Side-chain substitutions in an antibody against a DUF2188 protein

The target is a DUF2188 domain-containing protein from an unclassified Phenylobacterium, and the sequence used here may be just one domain of it.

Target sequence: MADYALFSRGQIWTLHCSLGWVRGYSTRTDALEAMTLALKGDPSAAAARLLLQDETGLVTSPPPHAFLQPG

The binder is an antibody Fv, made of heavy-chain and light-chain variable domains. Residues are numbered sequentially along each chain, without an antibody numbering scheme.

Starting design: VH: EVQLVQSGAEVKKPGESLKISCKASGYNFTYYYIGWVRQMPGKGLEWMGIIYPSSSVTRYSPSFQGQVTISADKSISTAYLQWSSLKASDTAMYYCARELFYSPYYDYWGQGTLVTVSS VL: DIQMTQSPSSLSASVGDRVTITCQASQDIIIFLNWYQQKPGKAPKLLIYDADNLHTGVPSRFSGSGSGTDFTLTISSLQPEDIATYYCQQRGLDPPWTFGQGTKVEIK

Backbone model:
């Protein structure tokens, strides 16, 4: 079961996974796409805890199914 | 107050088993890794591995894979480092430290457990 | 695996001197580098995370810089209490998250 966090860090966006890795992206959109791909490949994705910072700095905890639906 | 309290110093002989502990208190254990770091006498810090107690997922440095076991009992907020058969080269100070999974740095450390393995 | 090389391995400096310690990664780690201070007989303490962020309570004479493979820890005016060994650690993409070999700082 993996948890994910996405935060702005200076000029990059960092995606953290509780499996131990971190990745940097130039845009939030690219980081979200990477997170979405990781969730789609995770059999336990429904149990993931998400912590996502938006462009204004606000942190929210949306459920994973928001990223597993088409559109 | 955040605390990581490690078990006391150990004096062992080669071939003996050992399990040392790191008890955490004062914070939400479920979002933090517990990492283990070795420091041989007069030497630098060596990353050994981590556990995410919420899922029991472990990662090991290749130098320590198969040499030690990292485990946790989240019901008592305790992580463990364990050897099935100690060697003299295991003589070192062993630290535990916590790391928030989305703030990847060790912000609080245990006091260390000195393990001495001699014939 | 990513190797971390610190320079110098030791140094002696006078109180008030500017001290610079470097850390080089064997591959690109972006900004994912932390600095720790360890005084004799004590556990390490975090100084700087993610290359240039000063941890809460760390004196402002400490600063970090760099990205990619080359990183620097600077003590702008060395104090007697700064006698310690300093370690970088890469905490990047995948484990193992290796430490540099350390830099011992002494007062002359």

The site on the target is mostly strand. It includes the small or hydrophobic Ala5, Phe7, Ile12, Val22 and Leu51, the polar Thr14 and His16, and the positively charged Arg9, Arg23 and Arg49. Loops contribute Met1, Asp3, Gly10, Ser18 and Leu19.

Nothing here is measured in a laboratory: all structures and effects on binding are computational predictions. Each candidate is built on, and compared with, the best design so far, called the template.

1. What happens when heavy-chain Y52E, F101L and Y102K are made together? Predicted affinity falls sharply. In the template, heavy-chain Tyr52 in CDR-H2 hydrogen-bonds to target Asp3 and Arg49 and rests against Ser18. In CDR-H3, Phe101 lies across target residues 3 to 5 and 16 to 18, while Tyr102 meets target Ala5, Phe7, His16 and Leu51. The candidate removes all these rings and brings a charge to a largely nonpolar patch. It cannot be placed reliably on the target, so its new contacts are unknown, and no single substitution can be blamed.

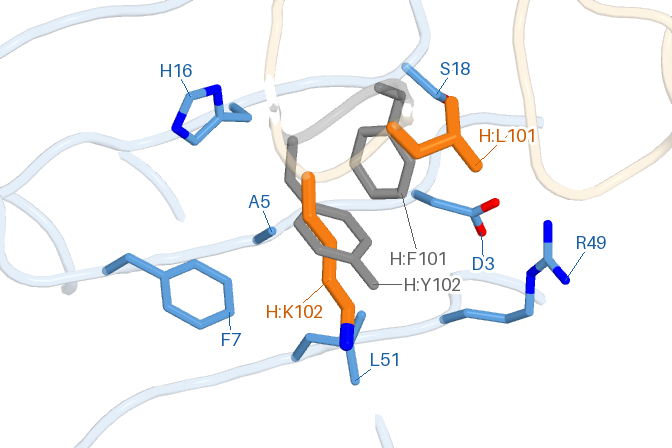
Heavy-chain F101L and Y102K are overlaid on the template's pose near target Ala5, Phe7 and His16, with old side chains in gray, new ones in orange and target residues in blue. Each close-up shows one of several predicted models, with close polar atoms joined by dashes; the description keeps to bonds found in a majority of the models.

2. What does heavy-chain Y52E do alone? It scores far below the template in the prediction, again with no dependable binding position. Glutamate might in principle pair with target Arg49, but the tyrosine it replaces also bonds to target Asp3, which would repel another acid. Losing the ring against target Ser18, along with the hydrogen-bonding hydroxyl, is a likely cost as well.

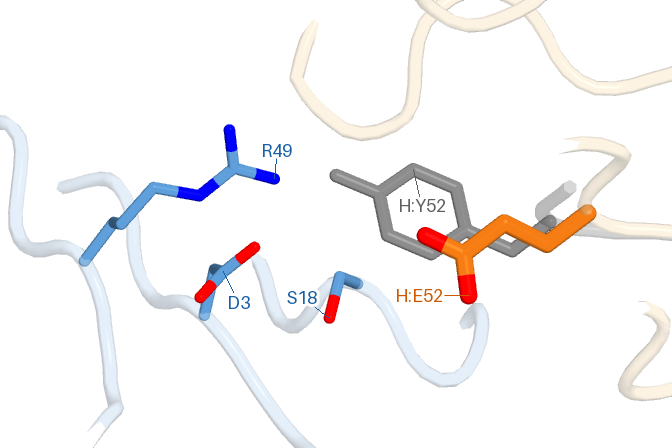
Heavy-chain Y52E is shown with target Asp3, Ser18 and Arg49.

3. How does heavy-chain T30D fare alongside light-chain F32Y and R91N? The combination comes out behind in the prediction. Heavy-chain Thr30 in CDR-H1 hydrogen-bonds to target Arg49, light-chain Phe32 in CDR-L1 leans on target Thr14, and light-chain Arg91 in CDR-L3 only grazes target Gly20. The substitutions add an acid, add a hydroxyl and remove a long basic side chain, respectively. The modelled arrangement is too uncertain to show which matters.

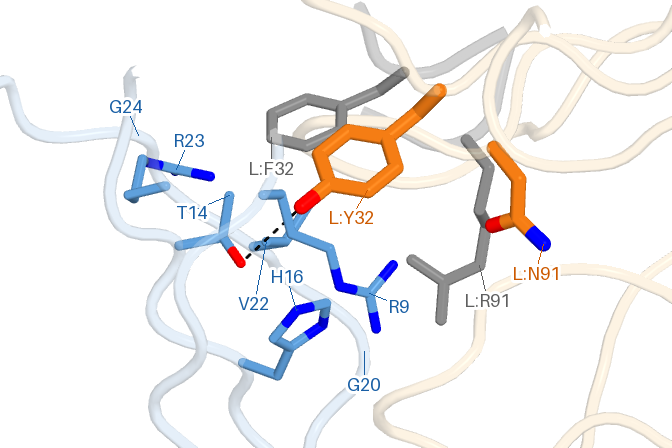
Light-chain F32Y and R91N appear with target residues including Arg9, Thr14 and Gly20.

4. What about heavy-chain Y52F and F101L with light-chain L93F? This set is strongly disfavored by the calculation. Heavy-chain position 52 keeps its ring but loses the hydroxyl that can bond to target Asp3 and Arg49, and position 101 trades a flat ring for a smaller, branched group. Light-chain Leu93 in CDR-L3, which touches target Val22 and makes a backbone hydrogen bond with Arg23, becomes bulkier. No trustworthy complex emerges, and the effects cannot be separated.

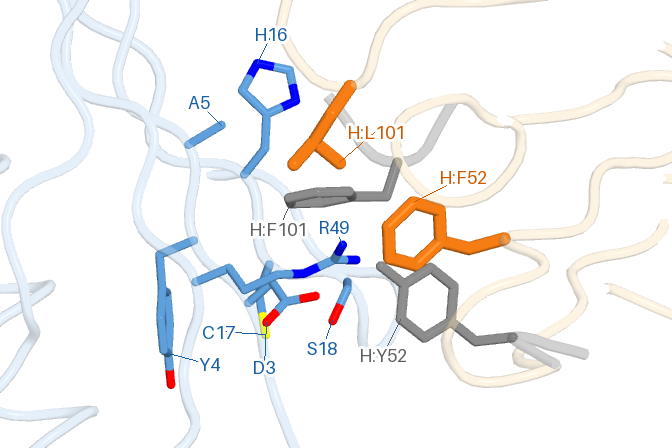
Heavy-chain F101L and Y52F are drawn near target Asp3, His16, Ser18 and Arg49.

5. Where do heavy-chain Y31F and light-chain I31L and R91T take the design? They are expected to reduce affinity greatly. In the template, heavy-chain Tyr31 in CDR-H1 lies against target Arg49, and light-chain Ile31 in CDR-L1 against target Arg9. Their replacements are chemically modest, whereas threonine at light-chain 91 is much shorter than arginine and uncharged. Without a credible model of the complex, that contrast is only a clue.

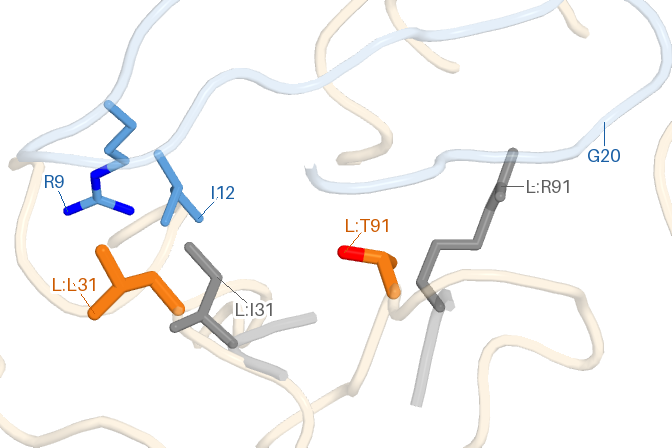
Light-chain I31L and R91T are shown with target Arg9, Ile12 and Gly20.

6. What is the effect of heavy-chain F101H by itself? Predicted affinity drops steeply, and the candidate finds no convincing position on the target. Histidine keeps a flat ring, but one that is smaller and more polar. The phenylalanine spans target Asp3, Tyr4, Ala5, His16, Cys17 and Ser18, so this spot probably needs a broad nonpolar surface, beyond simply being aromatic.

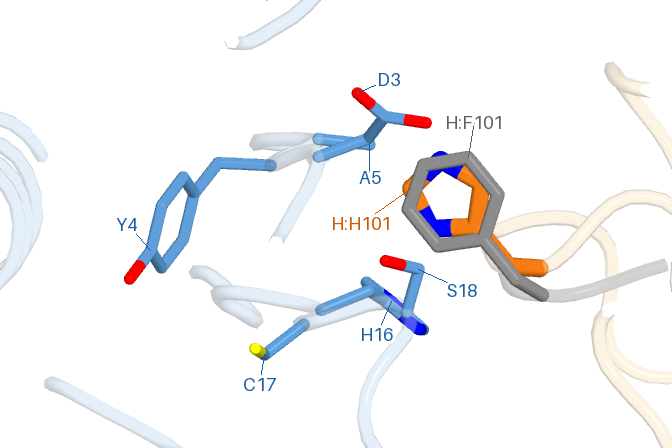
Heavy-chain F101H is seen among target Asp3, Tyr4, Ala5, His16, Cys17 and Ser18.

7. And if heavy-chain Y52I and Y102L join light-chain D94I? The candidate comes out far behind in the prediction. Aliphatic groups replace the tyrosine that bonds to target Asp3 and Arg49 and the one that covers target Ala5 and Phe7. Light-chain Asp94 in CDR-L3 also gives up the charge needed for its salt bridge with target Arg23. Any of these losses could matter, and the binding geometry is left unresolved.

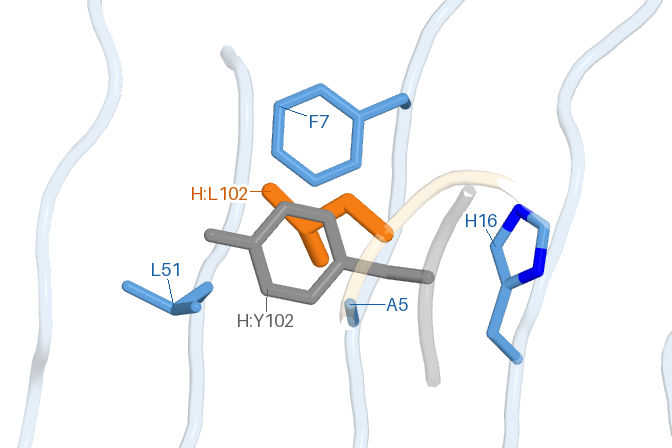
Heavy-chain Y102L is superimposed on the template's pose beside target Ala5, Phe7, His16 and Leu51.

8. How does heavy-chain Y31F behave on its own? Predicted affinity rises sharply. The tyrosine lies against target Arg49; phenylalanine keeps that contact and also reaches target Leu51. Removing the hydroxyl plausibly lets the ring settle against the leucine without burying a polar group. This suggests that the loss in candidate 5 comes from its light-chain substitutions. Y31F is carried forward in the new template.

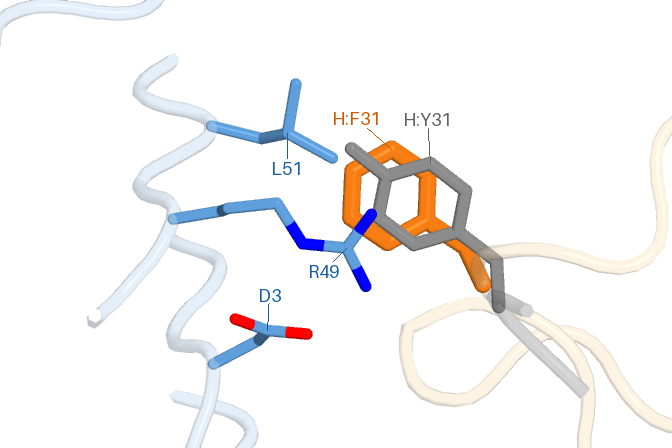
Heavy-chain Y31F is shown beside target Asp3, Arg49 and Leu51.

9. What follows from heavy-chain F101M with light-chain L93W and P95L? Together they score far below the template in the prediction. Heavy-chain Met101 retains most of the phenylalanine's contacts and shows a backbone hydrogen bond with target His16, but no longer reaches Ala5. Light-chain Trp93 spreads over target Val22, Arg23 and Gly24, though the backbone bond with Arg23 disappears. Light-chain Leu95 loses the proline's faint contact with target Gly20, and the salt bridge between light-chain Asp94 and target Arg23 breaks. A disturbed CDR-L3 and a poorer fit in CDR-H3 are both possible causes.

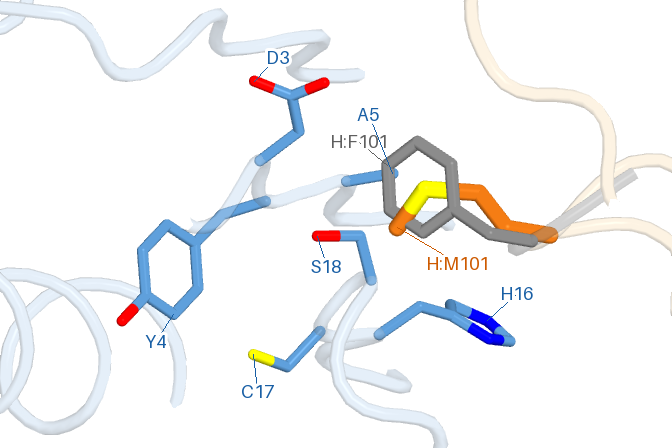
Heavy-chain F101M appears with target Asp3, Tyr4, Ala5, His16, Cys17 and Ser18.

10. What does light-chain D94F do as a single substitution? The calculation disfavors it heavily. The aspartate's salt bridge to target Arg23 is gone, and phenylalanine finds no lasting contact in exchange. The binder also shifts, losing backbone hydrogen bonds between heavy-chain Tyr102 and target Arg9 and between light-chain Leu93 and target Val22. The charge pair therefore seems to help hold the wider interface in register.

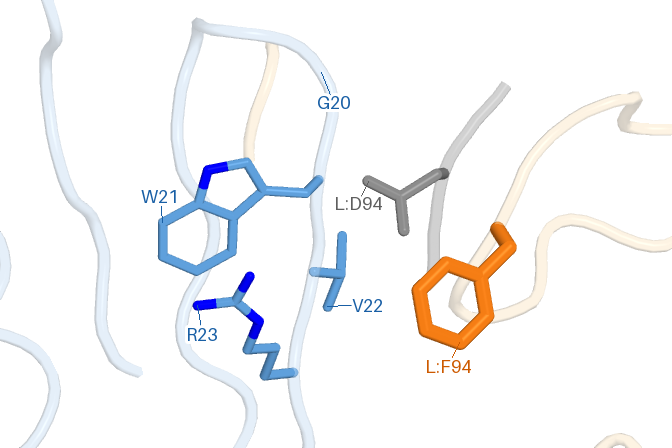
Light-chain D94F is drawn with target Gly20, Trp21, Val22 and Arg23.

11. How do heavy-chain N28S and V57G combine with light-chain L93F? They come out ahead in the prediction. Light-chain Phe93 keeps the backbone bond to target Val22, loses the one with Arg23, and lays its ring along Val22, Arg23 and Gly24. Heavy-chain position 28 has no persistent contact either way, and Gly57 gives up the valine's contact with target Leu19.

Elsewhere, heavy-chain Arg59 gains a hydrogen bond to the backbone of target Gly20, heavy-chain Pro104 meets target Arg9, and light-chain Phe32 reaches target Ile12. Heavy-chain Tyr102 loses its backbone bond with target Arg9. The new ring may help, but tryptophan covers the same residues in candidate 9, so coverage alone guarantees nothing. All three substitutions enter the template, with the credit undivided.

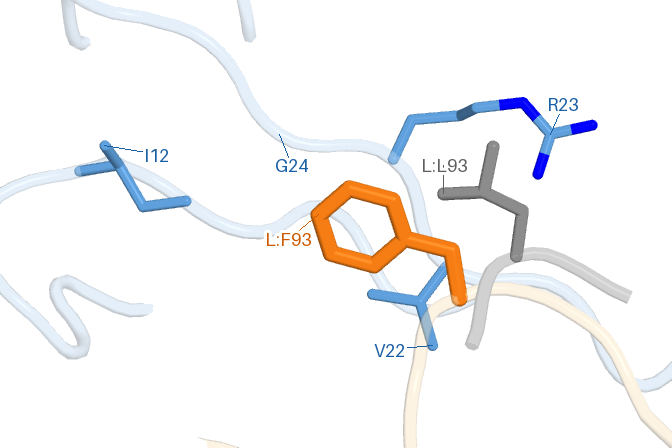
Light-chain L93F is shown near target Ile12, Val22, Arg23 and Gly24.

12. What comes of heavy-chain F31Y, Y33F and Y102Q? A large fall in predicted affinity results, with no reliable placement on the target. F31Y restores the hydroxyl on a ring that now touches target Asp3, Arg49 and Leu51. Y33F, also in CDR-H1, removes the hydroxyl from a tyrosine that bonds to the backbone of target Cys17, Ser18 and Gly20. Y102Q offers a polar amide to the patch around target Phe7. Candidate 8 already argues against the reversal, so the cost of the other two remains uncertain.

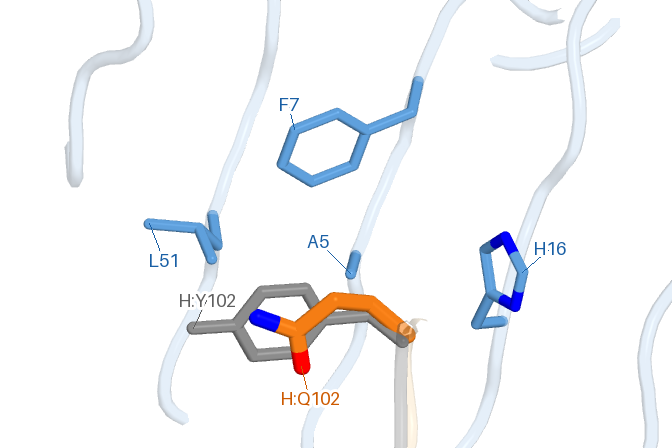
Heavy-chain Y102Q is seen with target Ala5, Phe7, His16 and Leu51.

13. What if the heavy chain takes T30L, F101S and Y102W? This is expected to reduce affinity substantially. Leucine cannot make the threonine's side-chain hydrogen bond to target Arg49. Serine would leave most of the surface under heavy-chain Phe101 uncovered, and tryptophan may crowd target Phe7 and Leu51. These remain inferences, since the calculation does not settle on a believable complex.

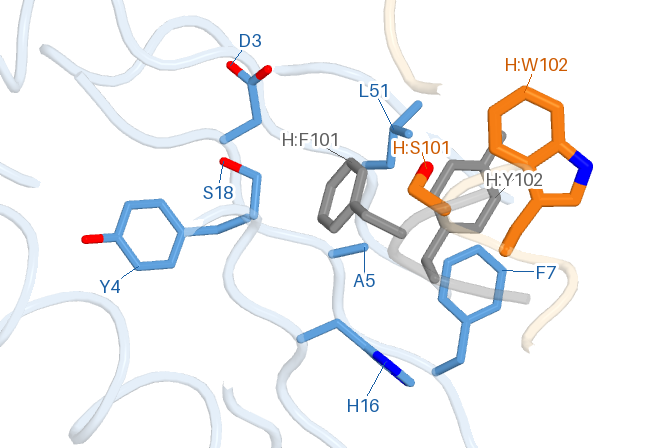
Heavy-chain F101S and Y102W are laid onto the template's pose near target Asp3, Ala5, Phe7, His16 and Leu51.

14. How much does light-chain R91T matter alone? It puts the candidate far behind in the prediction. Arginine only brushes target Val22, and threonine only brushes target Arg9, so direct contacts explain little. However, light-chain Trp97 loses its contact with target Gly20, which hints that the arginine supports the shape of CDR-L3. This substitution could also account for the result of candidate 5.

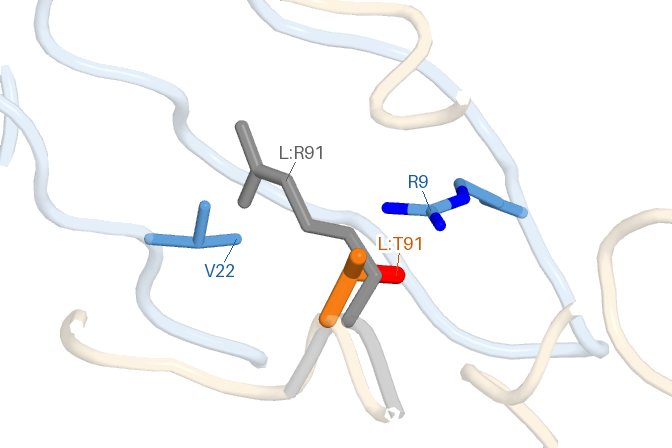
Light-chain R91T is drawn with target Arg9 and Val22.

15. What do heavy-chain T30D and S55G do with light-chain I31G? The calculation favors them. Heavy-chain Asp30 turns a hydrogen bond with target Arg49 into a salt bridge, a natural match of charges. Heavy-chain position 55 still only skims target Met1, but neighboring Ser56 now hydrogen-bonds to the Met1 backbone, perhaps because glycine lets CDR-H2 bend.

Light-chain Gly31 gives up the isoleucine's contact with target Gly10, while light-chain Arg91 gains a backbone hydrogen bond with target Arg9. Bonds from heavy-chain Arg59 to target Leu19 and from light-chain Phe93 to target Val22 are lost. T30D also occurs in the disfavored candidate 3, so the salt bridge cannot simply be credited. The whole set passes into the template.

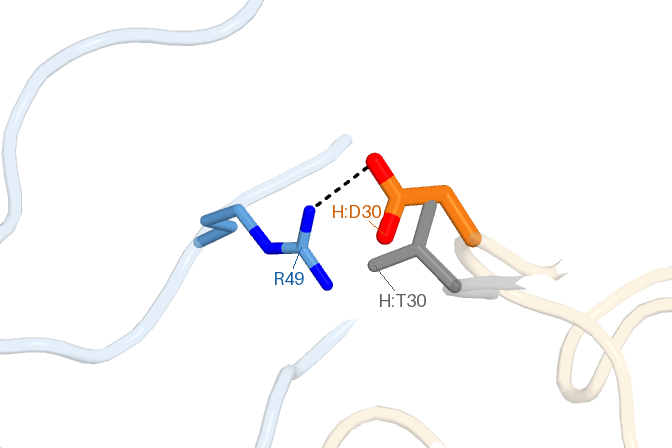
Heavy-chain T30D is shown beside target Arg49.

16. How does heavy-chain L100K perform with light-chain D52S and R91V? Predicted affinity falls a long way. Heavy-chain 100 in CDR-H3 and light-chain 52 in CDR-L2 have no stable contact with the target before or after. Light-chain Val91 preserves the backbone bond with target Arg9. Light-chain Phe32 even gains contact with target Gly10, and light-chain Phe93 with target Ile12 and Val22. The contacts do not explain the loss, although candidate 14 makes removal of the arginine a suspect.

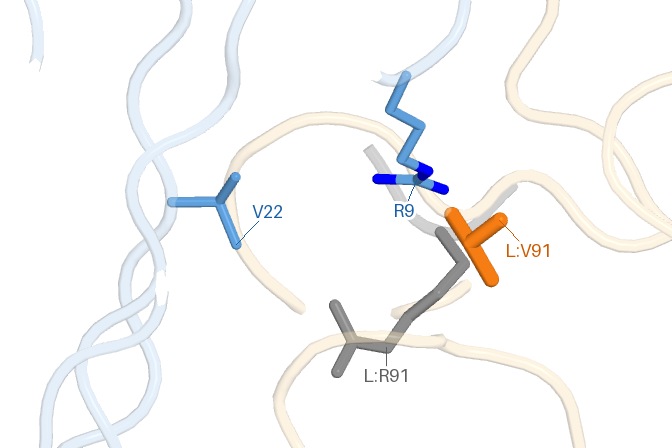
Light-chain R91V appears with target Arg9 and Val22.

17. What does heavy-chain L100K contribute alone? Predicted affinity is essentially unchanged, and the template is kept. Neither leucine nor lysine engages the target consistently, which probably explains why a charge is tolerated here. The loss in candidate 16 thus points toward its light-chain substitutions, without distinguishing between them.

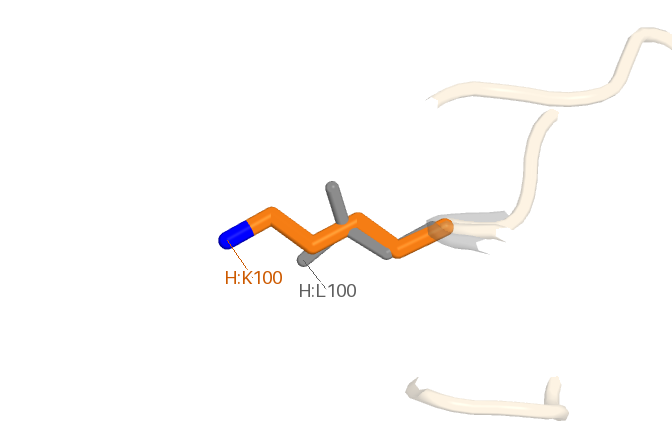
Heavy-chain L100K is shown with no target residue near enough to draw.

The best design overall is candidate 15, which scores far above the starting design in the prediction and has a confidently modelled interface. It carries heavy-chain N28S, T30D, Y31F, S55G and V57G, and light-chain I31G and L93F.

Final design: VH: EVQLVQSGAEVKKPGESLKISCKASGYSFDFYYIGWVRQMPGKGLEWMGIIYPSGSGTRYSPSFQGQVTISADKSISTAYLQWSSLKASDTAMYYCARELFYSPYYDYWGQGTLVTVSS VL: DIQMTQSPSSLSASVGDRVTITCQASQDIIGFLNWYQQKPGKAPKLLIYDADNLHTGVPSRFSGSGSGTDFTLTISSLQPEDIATYYCQQRGFDPPWTFGQGTKVEIK

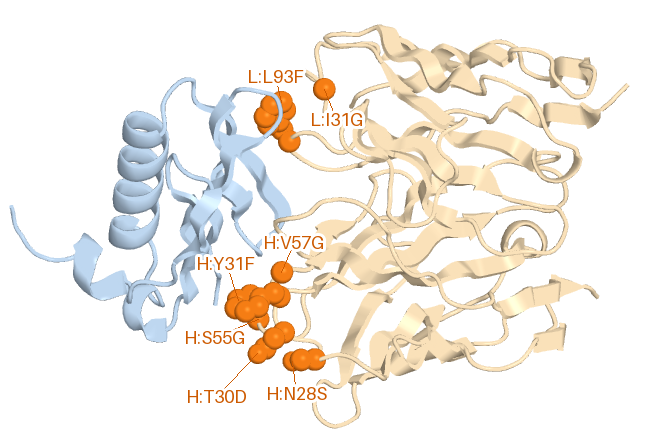
The whole final complex is shown with the target in pale blue, the binder in pale orange and side chains that differ from the start as orange spheres.

What, then, does this target want from a binder? The predictions favor an aromatic core in the heavy chain. Phe101 spans the target surface from Asp3 to Ser18, Tyr102 covers target Ala5, Phe7, His16 and Leu51, and phenylalanine is preferred to tyrosine at position 31 beside target Leu51. Hydroxyls belong where they have partners, as with heavy-chain Tyr52 at target Asp3 and Tyr33 at the target backbone around Ser18. The evidence for Tyr33 and Tyr102 comes only from combined substitutions.

Around that core, the favored design meets target arginines with acids: light-chain Asp94 with Arg23, light-chain Asp50 with Arg9, and heavy-chain Asp30 with Arg49. Of these, only Asp94 is tested alone. Phenylalanine at light-chain 93 and glycines at heavy-chain 55 and 57 and light-chain 31 are favored as parts of their sets.

The predictions argue against an acid at heavy-chain 52, a smaller or more polar group at heavy-chain 101, and a hydrophobic replacement for light-chain Asp94. They also favor keeping light-chain Arg91, even though its side chain does little directly at the target.